The target is a DUF1971 domain-containing protein from Alphaproteobacteria.

Target sequence: MLNTFPNNLVRYSETSVFNEDTVPEGLQRNHKTKPGVWAKAVVTRGSIDYILEDTPEDVLRVDAGNFALIEPEVPHHVRVTGEVTFQLEFYRAQNT

Starting antibody Fv, numbered sequentially along each chain (H: heavy, L: light; target residues unprefixed): VH: QVQLQESGPGLVKPSQTLSLTCSFSGFSDSFSSIDIGWIRQPSGKGLEWLAHIDSNGMADYNPSLKSRLTISKDTSKNQVSLKITSVTAADTAVYFCAREAPYLSAFLDWGQGTLVTVSS VL: DIQMTQSTSSLSASVGDRVTITCRASQDIRYYLSWYQQKPGKAVKLLIYYDDTLQSGVPSRFSGSGSGTDYTLTISSLQQEDFATYFCLQTYEFSTTFGQGTKLEIK

The predicted pose of the binder on its target:
């Protein structure tokens, strides 16, 4: 709905593909990306819950074929309650 | 279960180029997604970040050393290399590689380090 | 460039003591601070990231706090295995910097 993803970003890093047994504990606890770093939590099987620490009651469920957009410096965590396959992609401005 | 191992020459003469290699072991898919940084520590001194290279090959360097540093990645060998040109005694240190986890904004996994001595 | 200062280079303490180690940044780093433990013969270990989040497997006697430019690592009841050197790291910039380190020694 809202188009907040800047046009000048490049994917500079990504995680391995996680499942319910391999998701890092660090993603399931309060964390945030660096200033200027955007991320997408891309789900290909099952679902994740994307939870902002400032509004933990507003759970965003992300189903297969979709992604959560992670804005810079926003405290959040991921919750996994069942079978899932997902990966994080990290983006920053390209040096010109 | 990612493990990192530094490899270096041990002894390097002044004015030469120091070459270091960080090798990965563990799940092979995990290595393609890993950001690697290099950190050094002179004897009895603190840690100094040198450079990192992300999983897609973008690099950042310590500004005070940038003209002497080159970091590169060889995905066919699961290795990251650091070169330091024109070394002096001030480059004598233990050199570490470490996995930077972008989702933590921190260095999660560290190698044991390799000592490099710059001496005639 | 962001400078990180650990004003205490060495600190003596006894088992069971409450210990605090401080780190100051030259500018606001907005909680992008991590703490590391170094022991001879062992790999450097991440303790705390994002100021106050405890890394998996780290004992709960370790805690972090701070804001802006001033950050602290606290060990609530010092154990024999906690004698080590402790470093802070800012990751606010991609050009990251460590503090000088604080060596925690047995009294």

All structures and binding effects here come from computed models of the complex, not from measurements.

Round 1 changes Y to R at position H:103 and S to A at H:105, both in CDR-H3. The tyrosine lies against T15, P24, L27 and F90, while the serine grazes K32 and K34. The pair is predicted to be very harmful, and the starting design remains the template. The antibody can no longer be placed reliably. A charge in a largely hydrophobic pocket is the likely cause, though the edits are not separated.

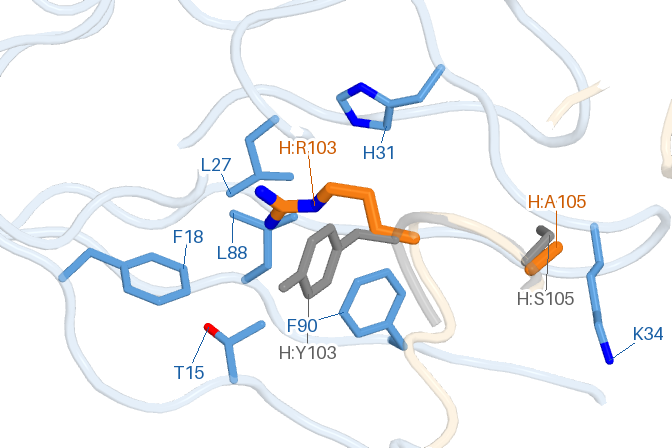
Y to R at H:103 and S to A at H:105, overlaid on the earlier pose near L27, K34 and F90, with old side chains gray, new ones orange and target residues blue. Dashes in these pictures mark polar contacts in a single prediction; the text counts only contacts that most of the models share.

Round 2 changes F to Y at position L:94, where the CDR-L3 ring sits among Y12, K34, V37 and R92. The result is a large predicted loss, and the edit is dropped. No dependable binding mode emerges, which suggests that this site cannot accommodate an added hydroxyl.

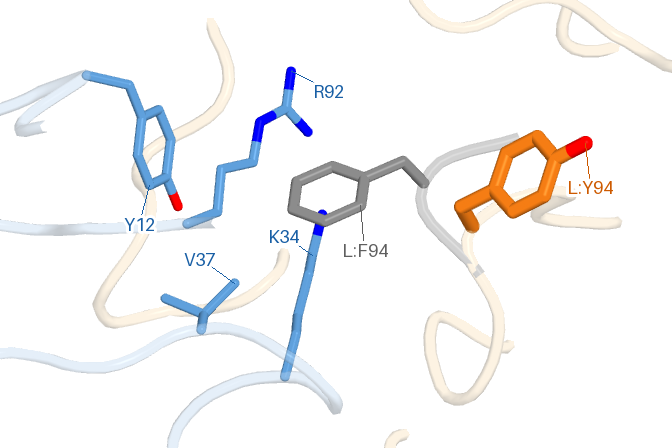
F to Y at L:94, among Y12, K34, V37 and R92.

Round 3 changes P to V at position H:102, a CDR-H3 contact with F90. The variant outperforms in silico and becomes the template. Valine still meets F90, H:M58 and the H:A59 backbone reach N95, and H:Y103 leaves T15. Removing proline's constraint may let the interface settle differently.

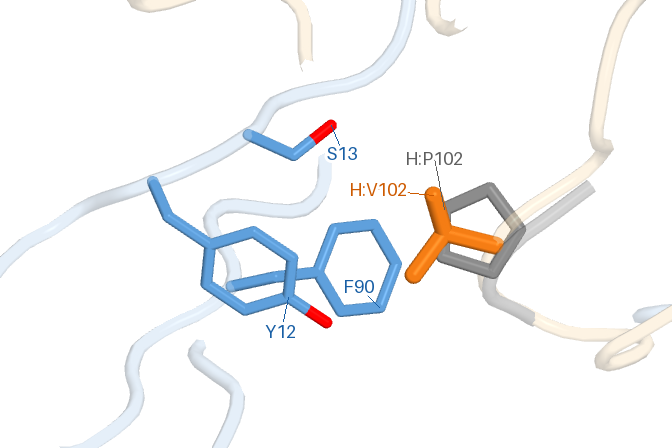
P to V at H:102, beside Y12, S13 and F90.

Round 4 changes T to R at position L:53, which rests against R29 from CDR-L2. This is a poorer predicted binder, so the template stands. The arginine hydrogen-bonds to the N30 backbone but brings positive charge near R29. Despite new heavy-chain hydrogen bonds, those from L:L54 to R29 and L:S56 to E25 disappear, which may be the real cost.

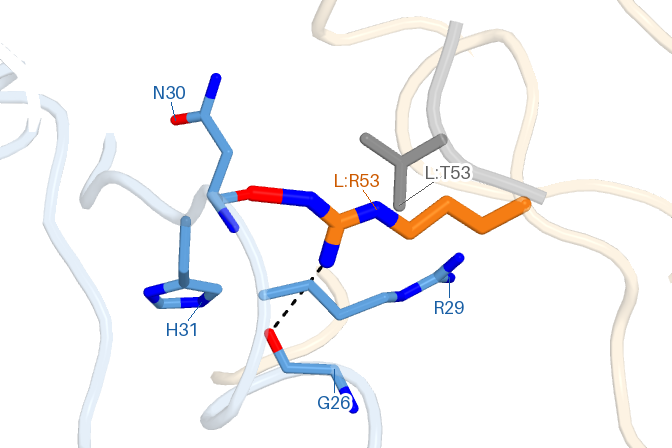
T to R at L:53, near G26, R29 and N30.

Round 5 changes N to S at position H:56 in CDR-H2. The asparagine touches Y12 and hydrogen-bonds to the backbones of R11 and Y12. The edit is predicted to be harmless but is not kept. Serine preserves the main-chain pairing and moves its side-chain bond from R11 to Y12, apparently an even trade.

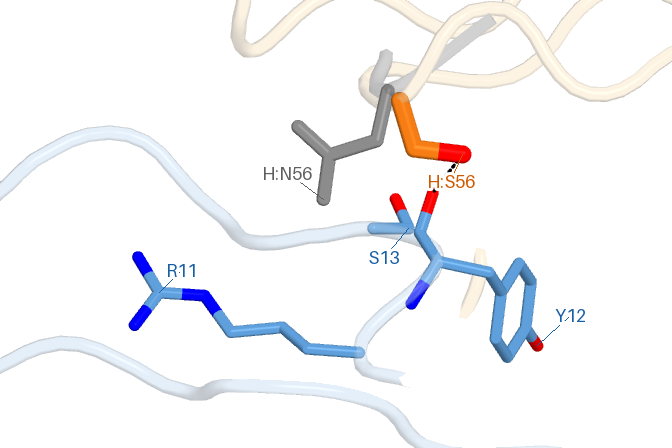
N to S at H:56, alongside R11, Y12 and S13.

Round 6 changes D to Y at position H:54, a CDR-H2 residue that contacts Y12 and forms a salt bridge with R92. This brings a predicted gain and a new template. Tyrosine gives up the bridge but stays against Y12, whose backbone now pairs with that of H:S55. A ring probably serves better here than a charge, since H:D60 already offers R92 an acid.

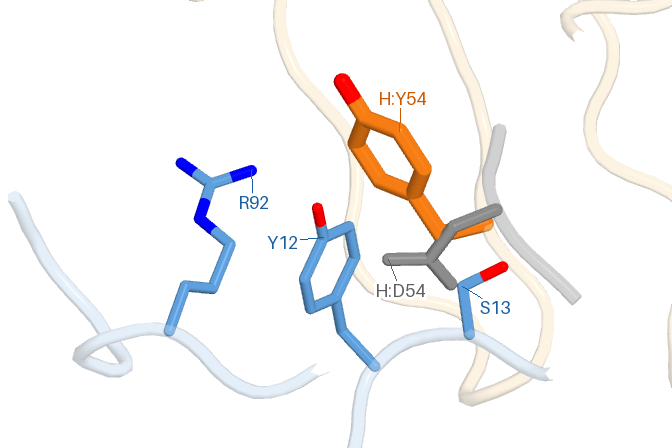
D to Y at H:54, near Y12, S13 and R92.

Round 7 changes S to D at position H:105 and Y to F at L:32. The serine only brushes K34, while the CDR-L1 tyrosine covers K32 through P35 and hydrogen-bonds to the T33 backbone. Together they are predicted to be helpful, and both are carried forward. H:D105 forms a salt bridge with K34, and L:F32 still covers K32 through K34 without the hydrogen bond. Elsewhere H:S55 gains bonds to Y12 and E14, and L:S56 releases E25. The bridge is a plausible driver, but neither edit is tested alone.

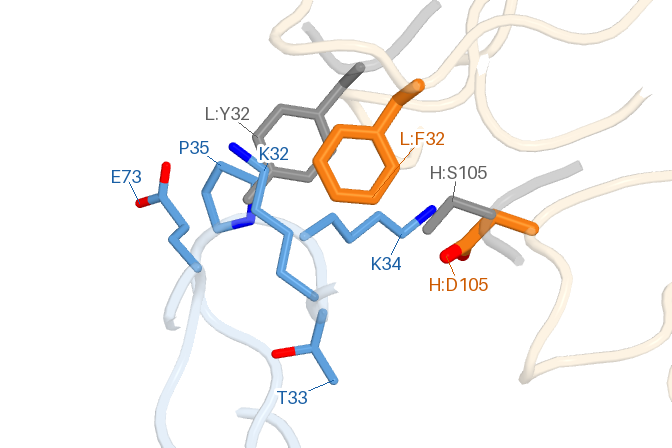
S to D at H:105 and Y to F at L:32, around K32, T33, K34 and P35.

Round 8 changes F to L at position L:32 and F to S at L:94. The first ring spans K32 through K34, and the second meets K34, V37 and R92. The variant underperforms badly in silico and is discarded. Leucine reaches only K34, serine makes no lasting contact, and the H:D105 bridge breaks. The rings may help hold K34 in position.

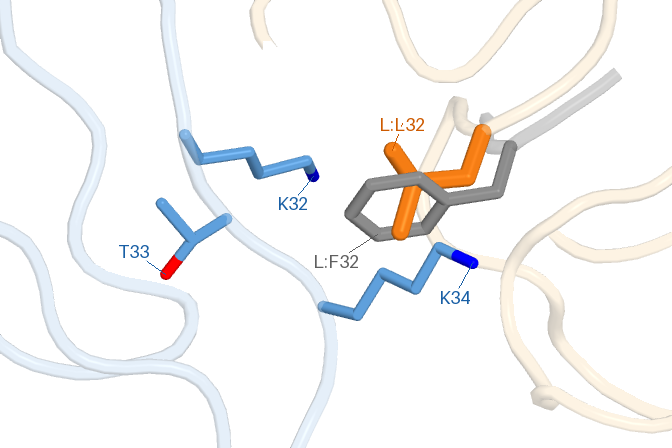
F to L at L:32, against K32, T33 and K34.

Round 9 changes S to T at position H:33, N to S at H:56 and Y to V at L:92. The old residues contact E14, the R11–Y12 segment and P35, respectively. Predicted binding is about level, and the template stays. Threonine extends to T15 and S16, serine bonds to Y12, and valine keeps P35. H:S55 loses its Y12 bonds, perhaps offsetting the added packing.

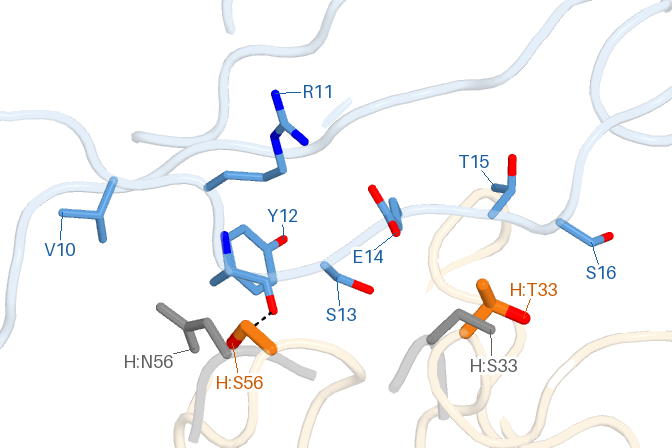
S to T at H:33 and N to S at H:56, along V10 through S16.

Round 10 changes Y to H at position H:54 and Y to D at both L:31 and L:92. H:Y54 leans on Y12 and L:Y92 on P35, while L:Y31 has no consistent partner. The set is neutral in silico and is not adopted. Histidine retains Y12 and hydrogen-bonds to R92, L:D31 remains free, and L:D92 skims K34 and P35. A smaller ring seems adequate at H:54.

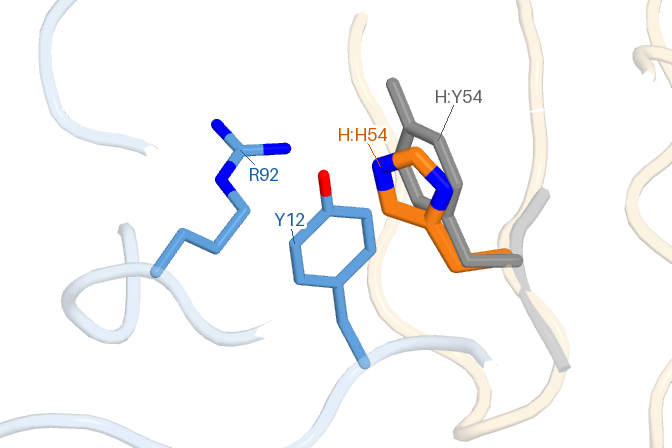
Y to H at H:54, with Y12 and R92.

Round 11 changes D to A at position H:60, F to L at L:32 and T to N at L:53. The aspartate bridges to R92, the ring covers K32 through K34, and the threonine hydrogen-bonds to R29. A predicted loss follows, leaving the template unchanged. Alanine lets go of R92, leucine again holds only K34, and asparagine hardly reaches R29, which also loses its salt bridge with L:D52. Any of these could contribute.

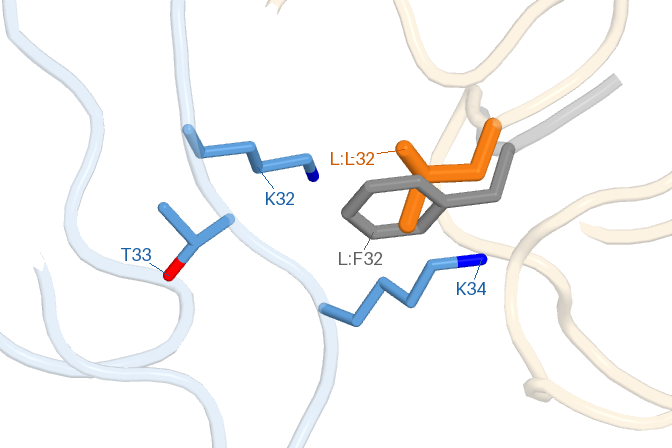
F to L at L:32, beside K32, T33 and K34.

Round 12 returns to T to R at position L:53, where the threonine now hydrogen-bonds to R29. This time the edit is predicted to be harmless, though it is not retained. Arginine again approaches R29 and bonds to the N30 backbone, but nothing is lost elsewhere. The L:S56 bond to E25 is already gone, so this template may have less to disturb.

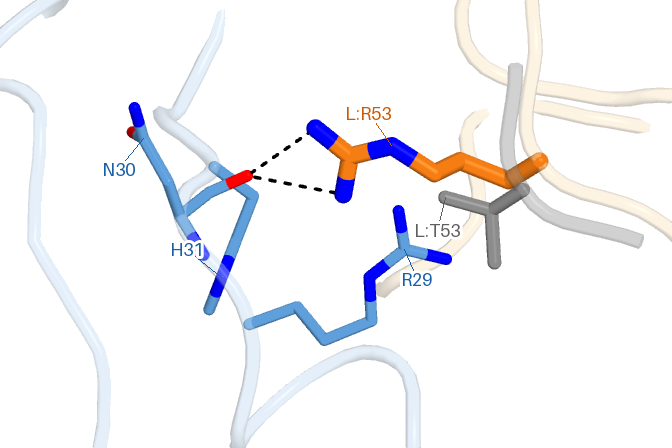
T to R at L:53, near R29, N30 and H31.

Round 13 changes D to L at position H:29, Y to W at H:54 and M to D at H:58. The aspartate touches S16, the tyrosine Y12, and the methionine R92 and Q94. There is no clear predicted gain or loss, so the template holds. Leucine makes only glancing contact with S16, tryptophan keeps Y12, and H:D58 bridges to R92. The new charge pair may balance the lost packing.

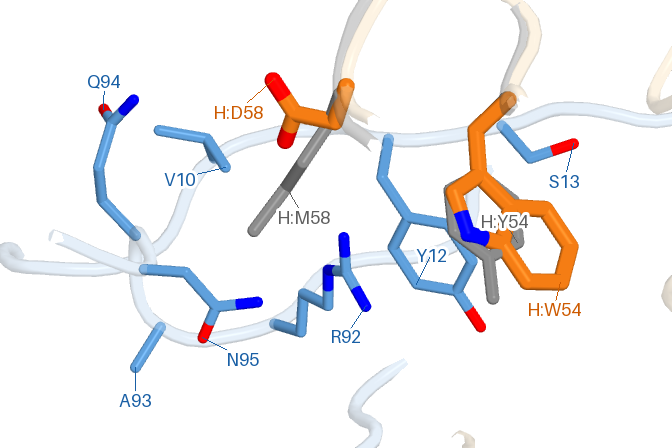
Y to W at H:54 and M to D at H:58, near Y12, R92 and Q94.

Round 14 changes D to A at position L:51, a CDR-L2 residue without a stable target contact. Predicted binding hardly moves, and the edit is left behind. H:Y103 slips off L27, but alanine also has no partner, so this position probably contributes little.

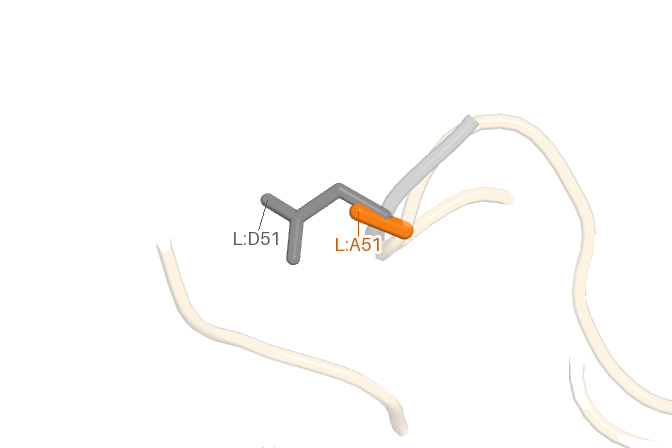
D to A at L:51, with no target residue close enough to draw.

Round 15 changes Y to V at position L:92 alone, replacing the ring that lies on P35. The variant performs comparably in silico, and the template is kept. Valine maintains the contact, suggesting that P35 does not need an aromatic partner.

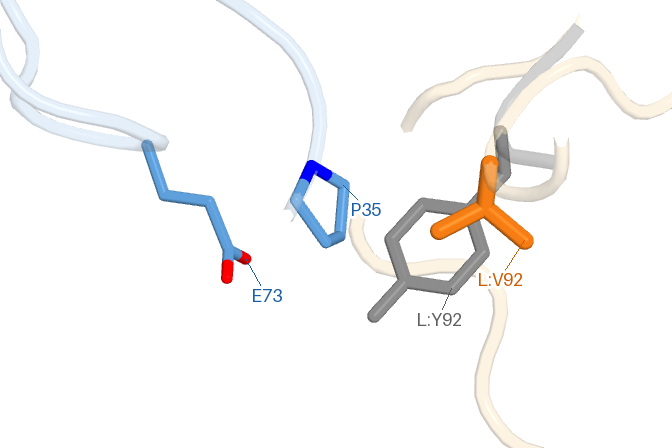
Y to V at L:92, with P35 and E73.

Round 16 changes D to Y at position H:35, S to E at H:55 and Y to L at L:92. The aspartate hydrogen-bonds to S13, the serine bonds to Y12 and E14, and the tyrosine meets P35. The combination is predicted to be harmful and is set aside. H:Y35 contacts S13 and the E14 backbone, and leucine keeps P35. However, glutamate scarcely meets Y12, and both H:55 and H:N56 lose their backbone pairing with it. That loosening, perhaps with repulsion from E14, could explain the result.

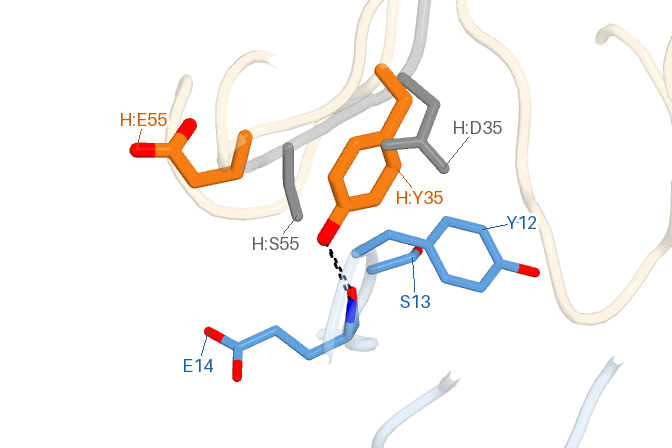
D to Y at H:35 and S to E at H:55, along Y12, S13 and E14.

Round 17 changes S to K at position H:33, S to N at H:55 and R to D at L:30. H:S33 touches E14, H:S55 bonds to Y12 and E14, and the CDR-L1 arginine sits near the like charge of K32. The variant is a better predicted binder and becomes the template. Lysine lies against E14, asparagine forfeits the serine's bonds, and L:D30 forms a salt bridge with K32 despite nearby E73. Turning repulsion into attraction is a likely reason, although no edit is isolated.

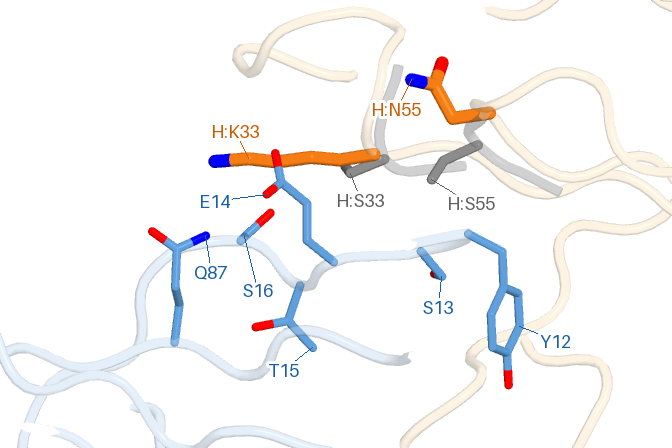
S to K at H:33 and S to N at H:55, near Y12 through S16.

This template is the best design overall, a far better predicted binder than the start, with a confidently modelled interface. It carries H:K33, H:Y54, H:N55, H:V102, H:D105, L:D30 and L:F32.

Final sequence: VH: QVQLQESGPGLVKPSQTLSLTCSFSGFSDSFSKIDIGWIRQPSGKGLEWLAHIYNNGMADYNPSLKSRLTISKDTSKNQVSLKITSVTAADTAVYFCAREAVYLDAFLDWGQGTLVTVSS VL: DIQMTQSTSSLSASVGDRVTITCRASQDIDYFLSWYQQKPGKAVKLLIYYDDTLQSGVPSRFSGSGSGTDYTLTISSLQQEDFATYFCLQTYEFSTTFGQGTKLEIK

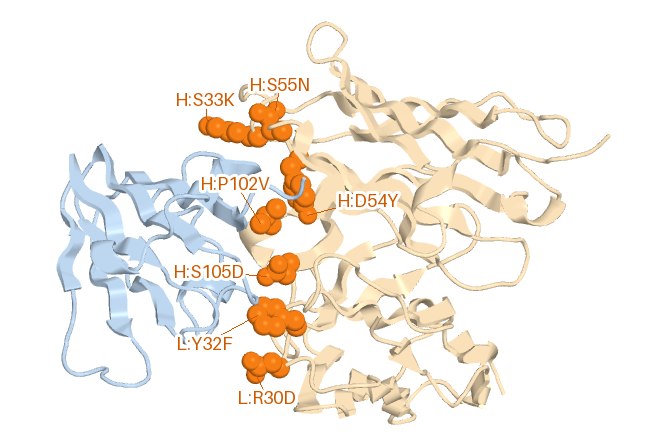
The final complex, with the target pale blue, the binder pale orange and side chains that differ from the start as orange spheres.

Against this target, the predictions favor hydrophobic and aromatic contacts: H:V102 and H:Y103 around F90, a ring at H:54 against Y12, an aromatic at L:32 over K32 through K34, and phenylalanine at L:94 beside V37. They also favor acids facing the target's basic residues, with L:D30 at K32, H:D105 at K34, H:D60 at R92 and L:D52 at R29. Short polar side chains at H:35 and L:53 supply hydrogen bonds to S13 and R29. Only the predicted gains at H:102 and H:54 rest on single edits.

There is room to vary L:51, L:92 and H:56. The models argue against a hydroxyl at L:94 and find no benefit in arginine at L:53. Less certainly, because these edits come in groups, they also disfavor arginine at H:103, smaller side chains at L:32 and L:94, removal of the H:60 acid, and tyrosine at H:35 together with glutamate at H:55.